Student: An exposed tryptophan sits just ahead of the paired cysteines in this target, a TlpA family protein disulfide reductase from Chitinophagaceae. What does a nanobody need to fit around it?

The target sequence is: MKQLLFAGLLLLAANTLVQAQPKKGEQAPDISIPNAQGKTVKLSSLKGKVVLIDFWASWCGPCRKAMPGLRTNYAAFKAKGFEIYGVSLDENKNAWKKAVAADQITWIQVNEPGGWESHTARAWNIEQLPSAFLLDKQGKIVATDPTEAQLKALLQTMLP

The starting nanobody is: EVQLVESGGGLVKPGGSLRLSCAASGFTLGGYNMAWFRQAPGKEREFVSKIIGPDKKYYADSVKGRFTISRDNAKNSLYLQMNSLRAEDTAVYYCARLRGFRSITADIWGQGTLVTVSS

Tutor: That is target W59, numbering each chain sequentially, with no antibody scheme. The binder's P54 rests on it, while I52 and F101 lie against another target tryptophan, W116. Every structure and outcome here reflects how a predictive model sees the interface, and none is a laboratory measurement.

Student: The first variant has T28D, I52V, F101Y and I104N. Of the old residues, only I52 and F101 steadily touch the target. What happens?

Tutor: The set is computed to be favorable and becomes the parent sequence for the next mutations. In CDR3, Y101 keeps target W116, packs against E117 and E127, and hydrogen bonds to both, including a backbone pairing with E127. Binder D28 grazes target K65, while V52 and N104 make no steady contact. A ring with an added hydroxyl plausibly suits this partly aromatic, partly acidic patch, but no mutation can be credited alone.

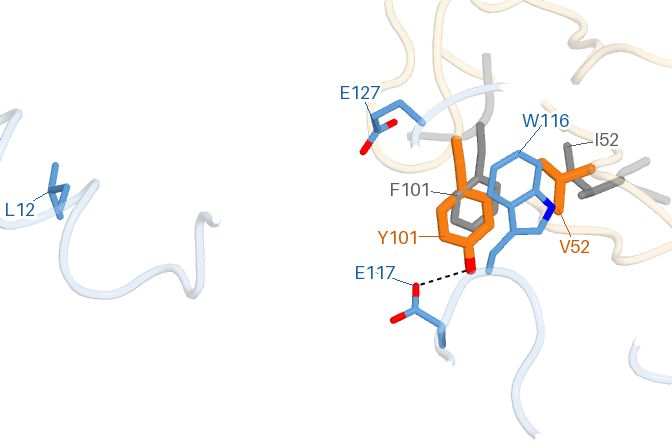
F101Y and I52V near target W116, E117 and E127, with old side chains gray, new ones orange and target residues blue. Dashes in these pictures mark polar contacts in a single prediction; the text counts only contacts that most of the models share.

Student: What about G30S, P54A and R99K? G30 in CDR1 grazes target W59, P54 in CDR2 packs against it, and R99 in CDR3 brushes target E127 and Q128.

Tutor: Together they are computed to be unfavorable. S30 hydrogen bonds to the backbone of target G61, and A54 and K99 keep much the same contacts as their predecessors. These contacts do not explain the decline.

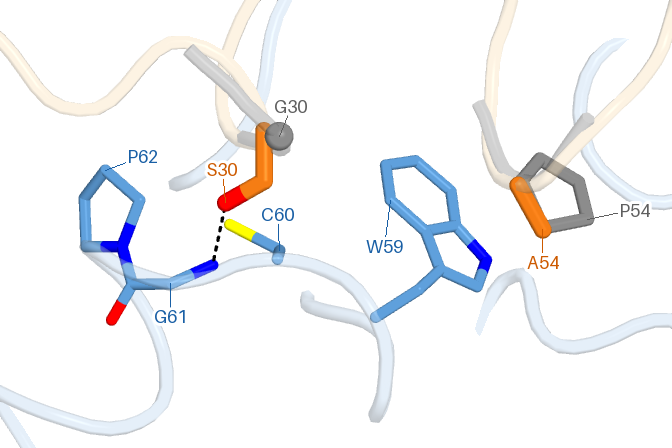
G30S and P54A beside target W59, C60, G61 and P62.

Student: And P54A alone, replacing the proline that lies on target W59?

Tutor: That is also computed to be unfavorable. A54 only skims W59, and binder Y101 stops packing against target E127. In this parent sequence, the proline ring may offer surface or loop rigidity that alanine lacks.

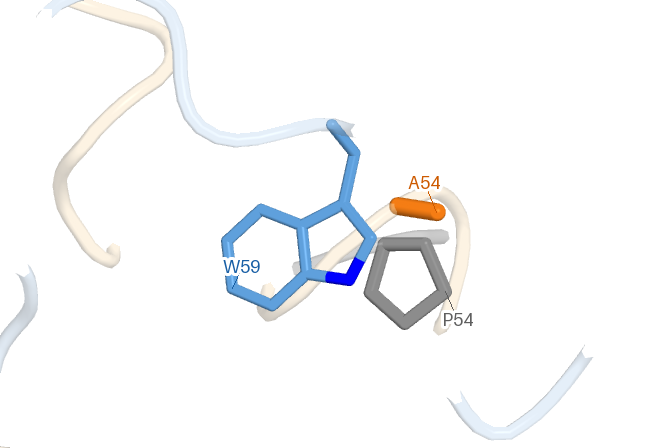
P54A next to target W59.

Student: G30 hardly reaches target W59. How does G30Y fare?

Tutor: It is computed to be unfavorable. Tyrosine still only grazes W59, so the loop seems to give up glycine's flexibility without gaining any packing.

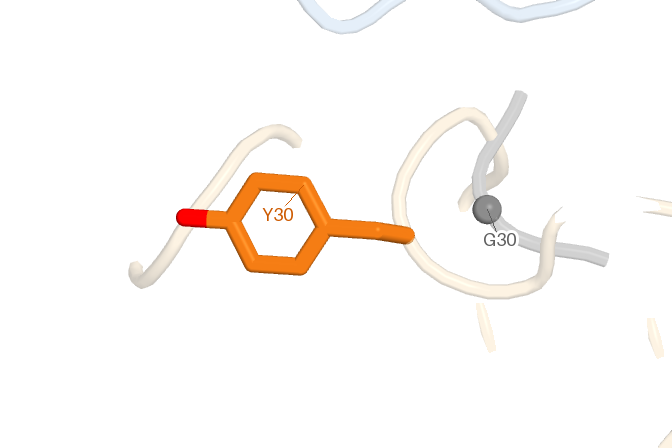
G30Y, with no target residue close enough to draw.

Student: Suppose G30S and P54A come with G31A. G31 lightly touches target W59, C60, G61, P62 and L129.

Tutor: This variant is computed to be strongly unfavorable, and the binder cannot be placed reliably. That leaves no new contacts to interpret and no way to blame a single mutation.

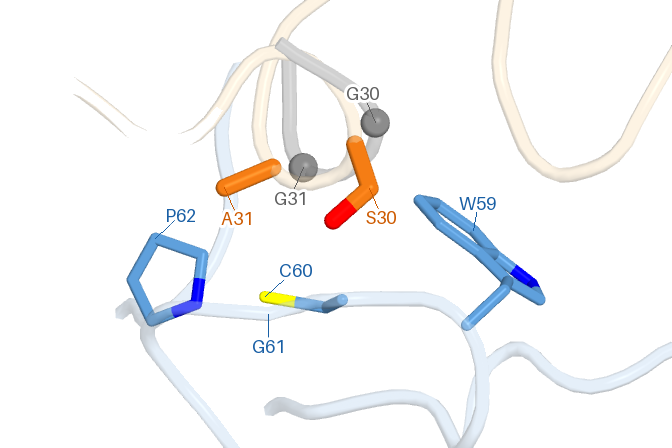
G31A and G30S laid onto the parent sequence's pose, near target W59, C60, G61 and P62.

Student: Next come K56W, G100R, Y101R and R102L. K56 forms a salt bridge with target E91, G100 brushes target E127, and Y101 covers target W116, E117 and E127. R102 pairs with E127's charge and hydrogen bonds to the target backbone at W116 and I126.

Tutor: The combination is computed to be strongly unfavorable, again without a dependable pose. Removing those salt bridges along with the aromatic ring probably strips away too much of the interface, even though arginines appear at neighboring positions.

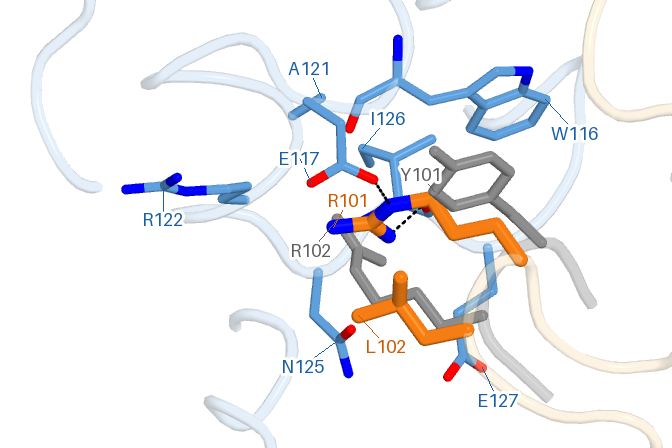
Y101R and R102L near target W116, E117, I126 and E127.

Student: How about Y32F, K56R, R99V and Y101N? Y32 rests on target P62, and the others have the contacts already described.

Tutor: They are computed to be unfavorable, and the pose shifts. F32 now meets target Q128, R56 keeps the bridge to target E91, and V99 lies against target E127. Binder N101 and N33 both pack and hydrogen bond with target W116, and G31 gains a backbone bond to target L129. However, R102 loses its hydrogen bonds to target W116, I126 and E127, which may outweigh those gains.

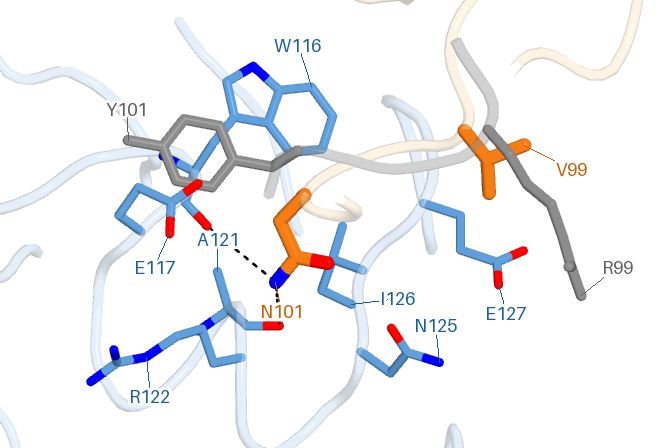
Y101N and R99V near target W116, I126 and E127, with the old binder laid onto the new pose.

Student: What if G30S and P54A, both by target W59, come with N33A? In the parent sequence, N33 just brushes target W116 and E127.

Tutor: This set is computed to be favorable, and all three mutations carry forward. S30 bonds to the backbone of target G61, A54 packs against W59, and A33 has no steady contact. Binder G31 and Y101 gain hydrogen bonds to the backbone of target L129. Y101 also trades target E117 for Q128, while R102 loses its backbone bond to target E127. Earlier variants with G30S and P54A fare poorly, so a smaller residue 33 may let the loops settle differently, although each of those variants carries another mutation too.

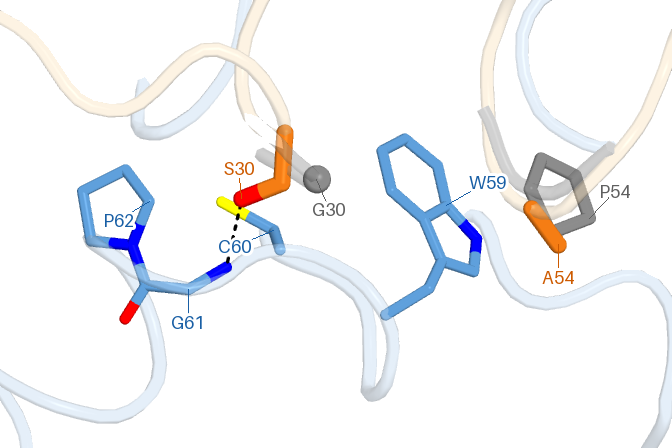
G30S and P54A with target W59, C60, G61 and P62.

Student: Y101 now spans target W116, E127, Q128 and L129. What does Y101V do?

Tutor: Valine is computed to be unfavorable. It retains W116 and E127, backbone bonds included, but loses Q128 and L129, and binder R102 no longer packs against W116. The short side chain apparently cannot match tyrosine's reach.

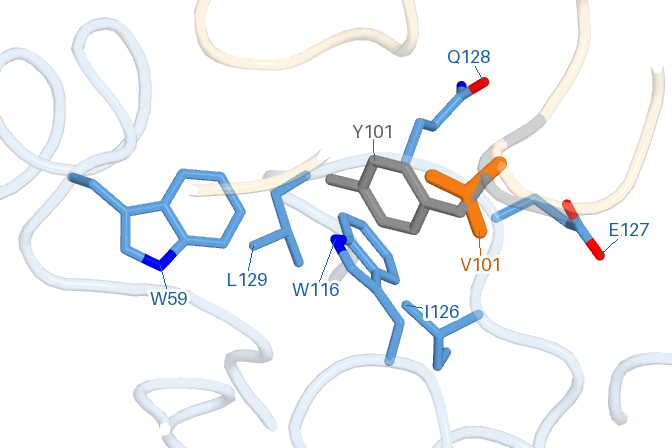
Y101V among target W116, E127, Q128 and L129.

Student: Consider D28F, G31W and G53I. D28 now rests on target P62 and forms a salt bridge with K65. G31 pairs its backbone with target L129, and G53 grazes target W59.

Tutor: The result is computed to be strongly unfavorable, with no trustworthy placement. Losing the charge pair could hurt, as could forcing bulky groups into glycine positions.

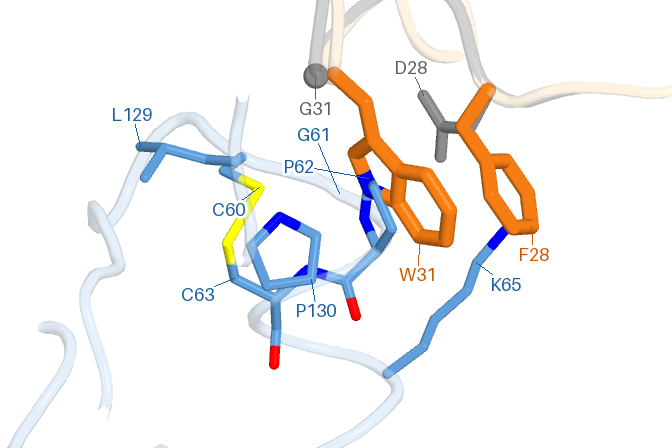
G31W and D28F laid onto the parent sequence's pose, by target P62, K65 and L129.

Student: And Y101Q, replacing the ring that stretches from target W116 to L129?

Tutor: Glutamine is computed to be unfavorable. It packs and hydrogen bonds with target W116 and keeps the backbone pairing with E127, but misses Q128 and L129. Binder G31 also loses its bond to L129, and V52 and R102 come off W116. Hydrogen bonding alone seems a poor substitute for a broad ring.

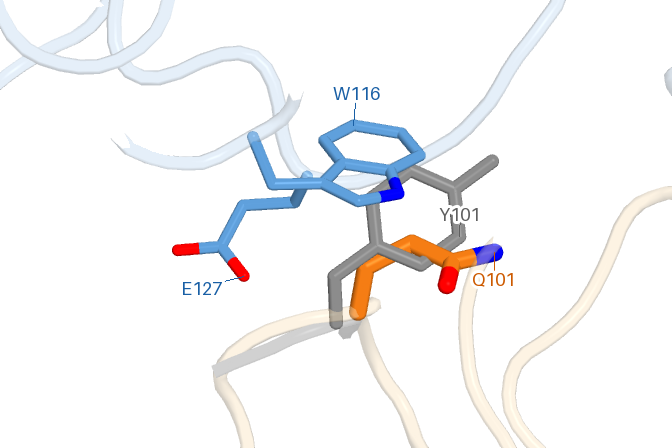
Y101Q by target W116 and E127, with the old binder laid onto the new pose.

Student: What of D28G, G31N, R99F and G100L? D28 and G31 hold target P62, K65 and L129, while R99 and G100 skim the area of target E127.

Tutor: These are computed to be strongly unfavorable, and the pose becomes uncertain. The lost acid or crowding at position 31 may contribute, but their effects cannot be separated from the CDR3 changes.

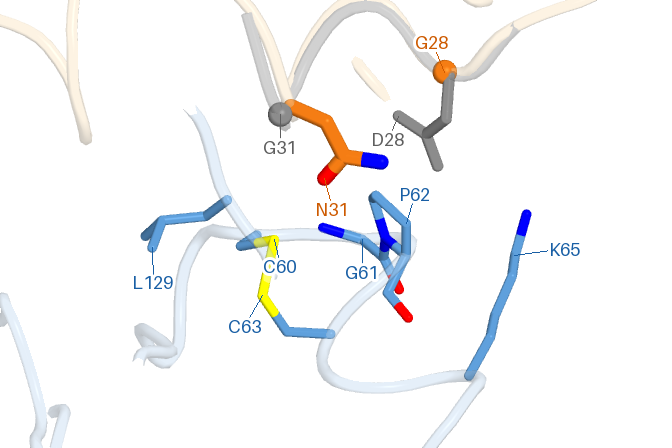
G31N and D28G laid onto the parent sequence's pose, near target P62, K65 and L129.

Student: Take Y32N, A54L, G100Y and Y101I. Y32 now lies on target Q128 and A54 on target W59, with G100 and Y101 along the target's E127 loop.

Tutor: This variant is computed to be strongly unfavorable. L54 keeps W59 and Y100 packs against E127, but N32 scarcely reaches Q128. I101 holds target W116 and E127 while losing Q128 and L129, and R102 stops packing against W116. Thinner coverage of Q128 and L129 is a plausible cause.

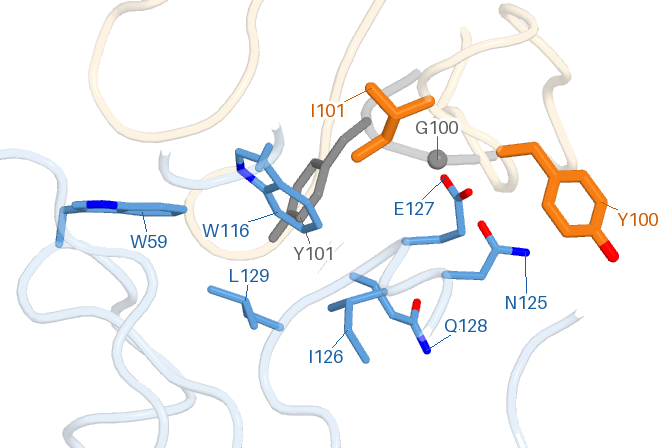
Y101I and G100Y near target W116, E127, Q128 and L129.

Student: What happens with G31H alone, where glycine bonds to the backbone of target L129?

Tutor: Histidine there is computed to be strongly unfavorable, leaving no reliable pose. Its ring probably cannot fit so close to the target, consistent with the variants carrying tryptophan or asparagine here.

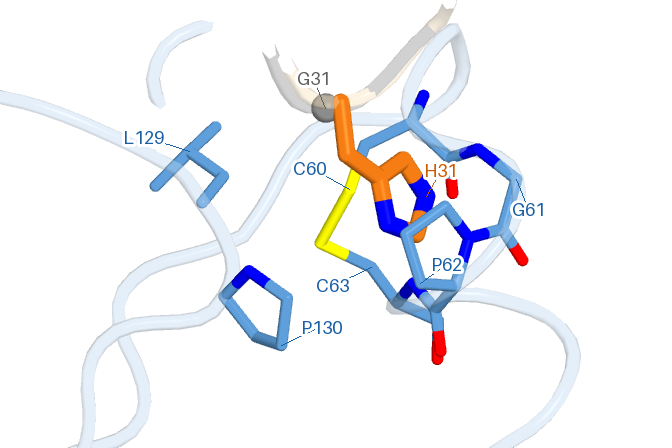
G31H laid onto the parent sequence's pose, beside target C60, P62 and L129.

Student: And G31A, at that same glycine facing target L129?

Tutor: It is computed to be strongly favorable and is kept. A31 packs against target P62, and its backbone bonds to target Q128 in place of L129. Binder Y101 gains target W59, and K56 gains packing on target W116 as R102 loses it. A methyl group seems to fill a space too tight for larger groups. Context matters, though: the strongly unfavorable G30S, G31A, P54A variant differs from this one only in retaining N33, so this combination depends on N33A.

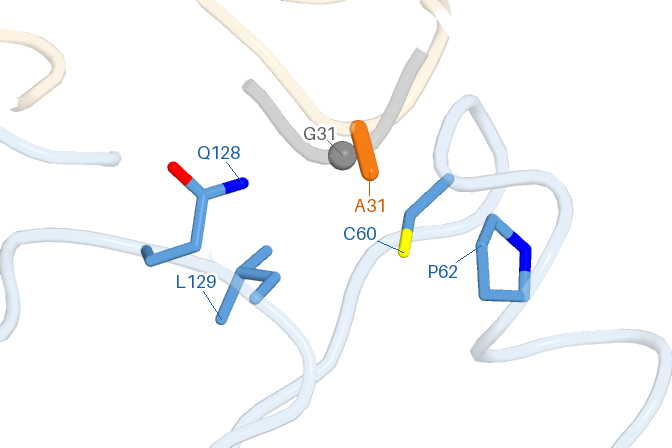
G31A with target C60, P62, Q128 and L129.

Student: Which design comes out best overall?

Tutor: That G31A variant, which has a confidently predicted interface and is computed to be far more favorable than the start.

Its sequence is: EVQLVESGGGLVKPGGSLRLSCAASGFDLSAYAMAWFRQAPGKEREFVSKIVGADKKYYADSVKGRFTISRDNAKNSLYLQMNSLRAEDTAVYYCARLRGYRSNTADIWGQGTLVTVSS

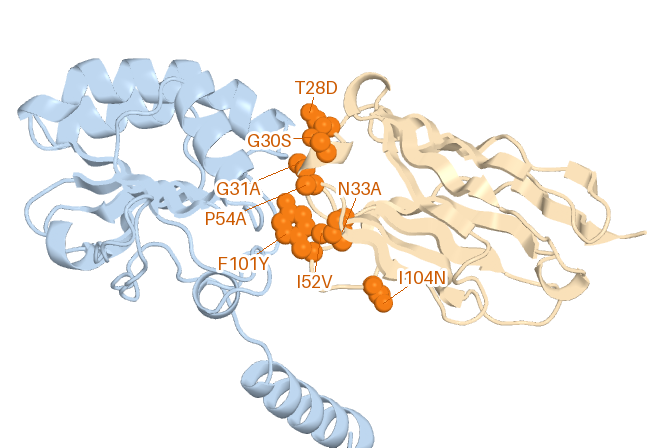
The final complex, with the target pale blue, the binder pale orange and side chains that differ from the start as orange spheres.

Student: So what does this target want from a binder?

Tutor: The predictions favor tyrosine at binder position 101, touching target W59 and W116 and following the loop from E127 to L129. Beside it, R102 hydrogen bonds to target N125 and the backbone of W116 and I126, though it sits near the like charge of target R122.

In CDR1, they favor an acid at 28 for target K65, serine at 30 for the target G61 backbone, tyrosine at 32 on target Q128, and alanine at 31 on target P62, accompanied by alanine at 33. In CDR2, compact nonpolar residues at 52 and 54 meet the tryptophans, and a positive charge at 56 pairs with target E91. Several of these preferences rest only on grouped mutations. Avoid bulk at 31, tyrosine at 30, smaller nonaromatic residues at 101, and combinations that remove the salt bridges.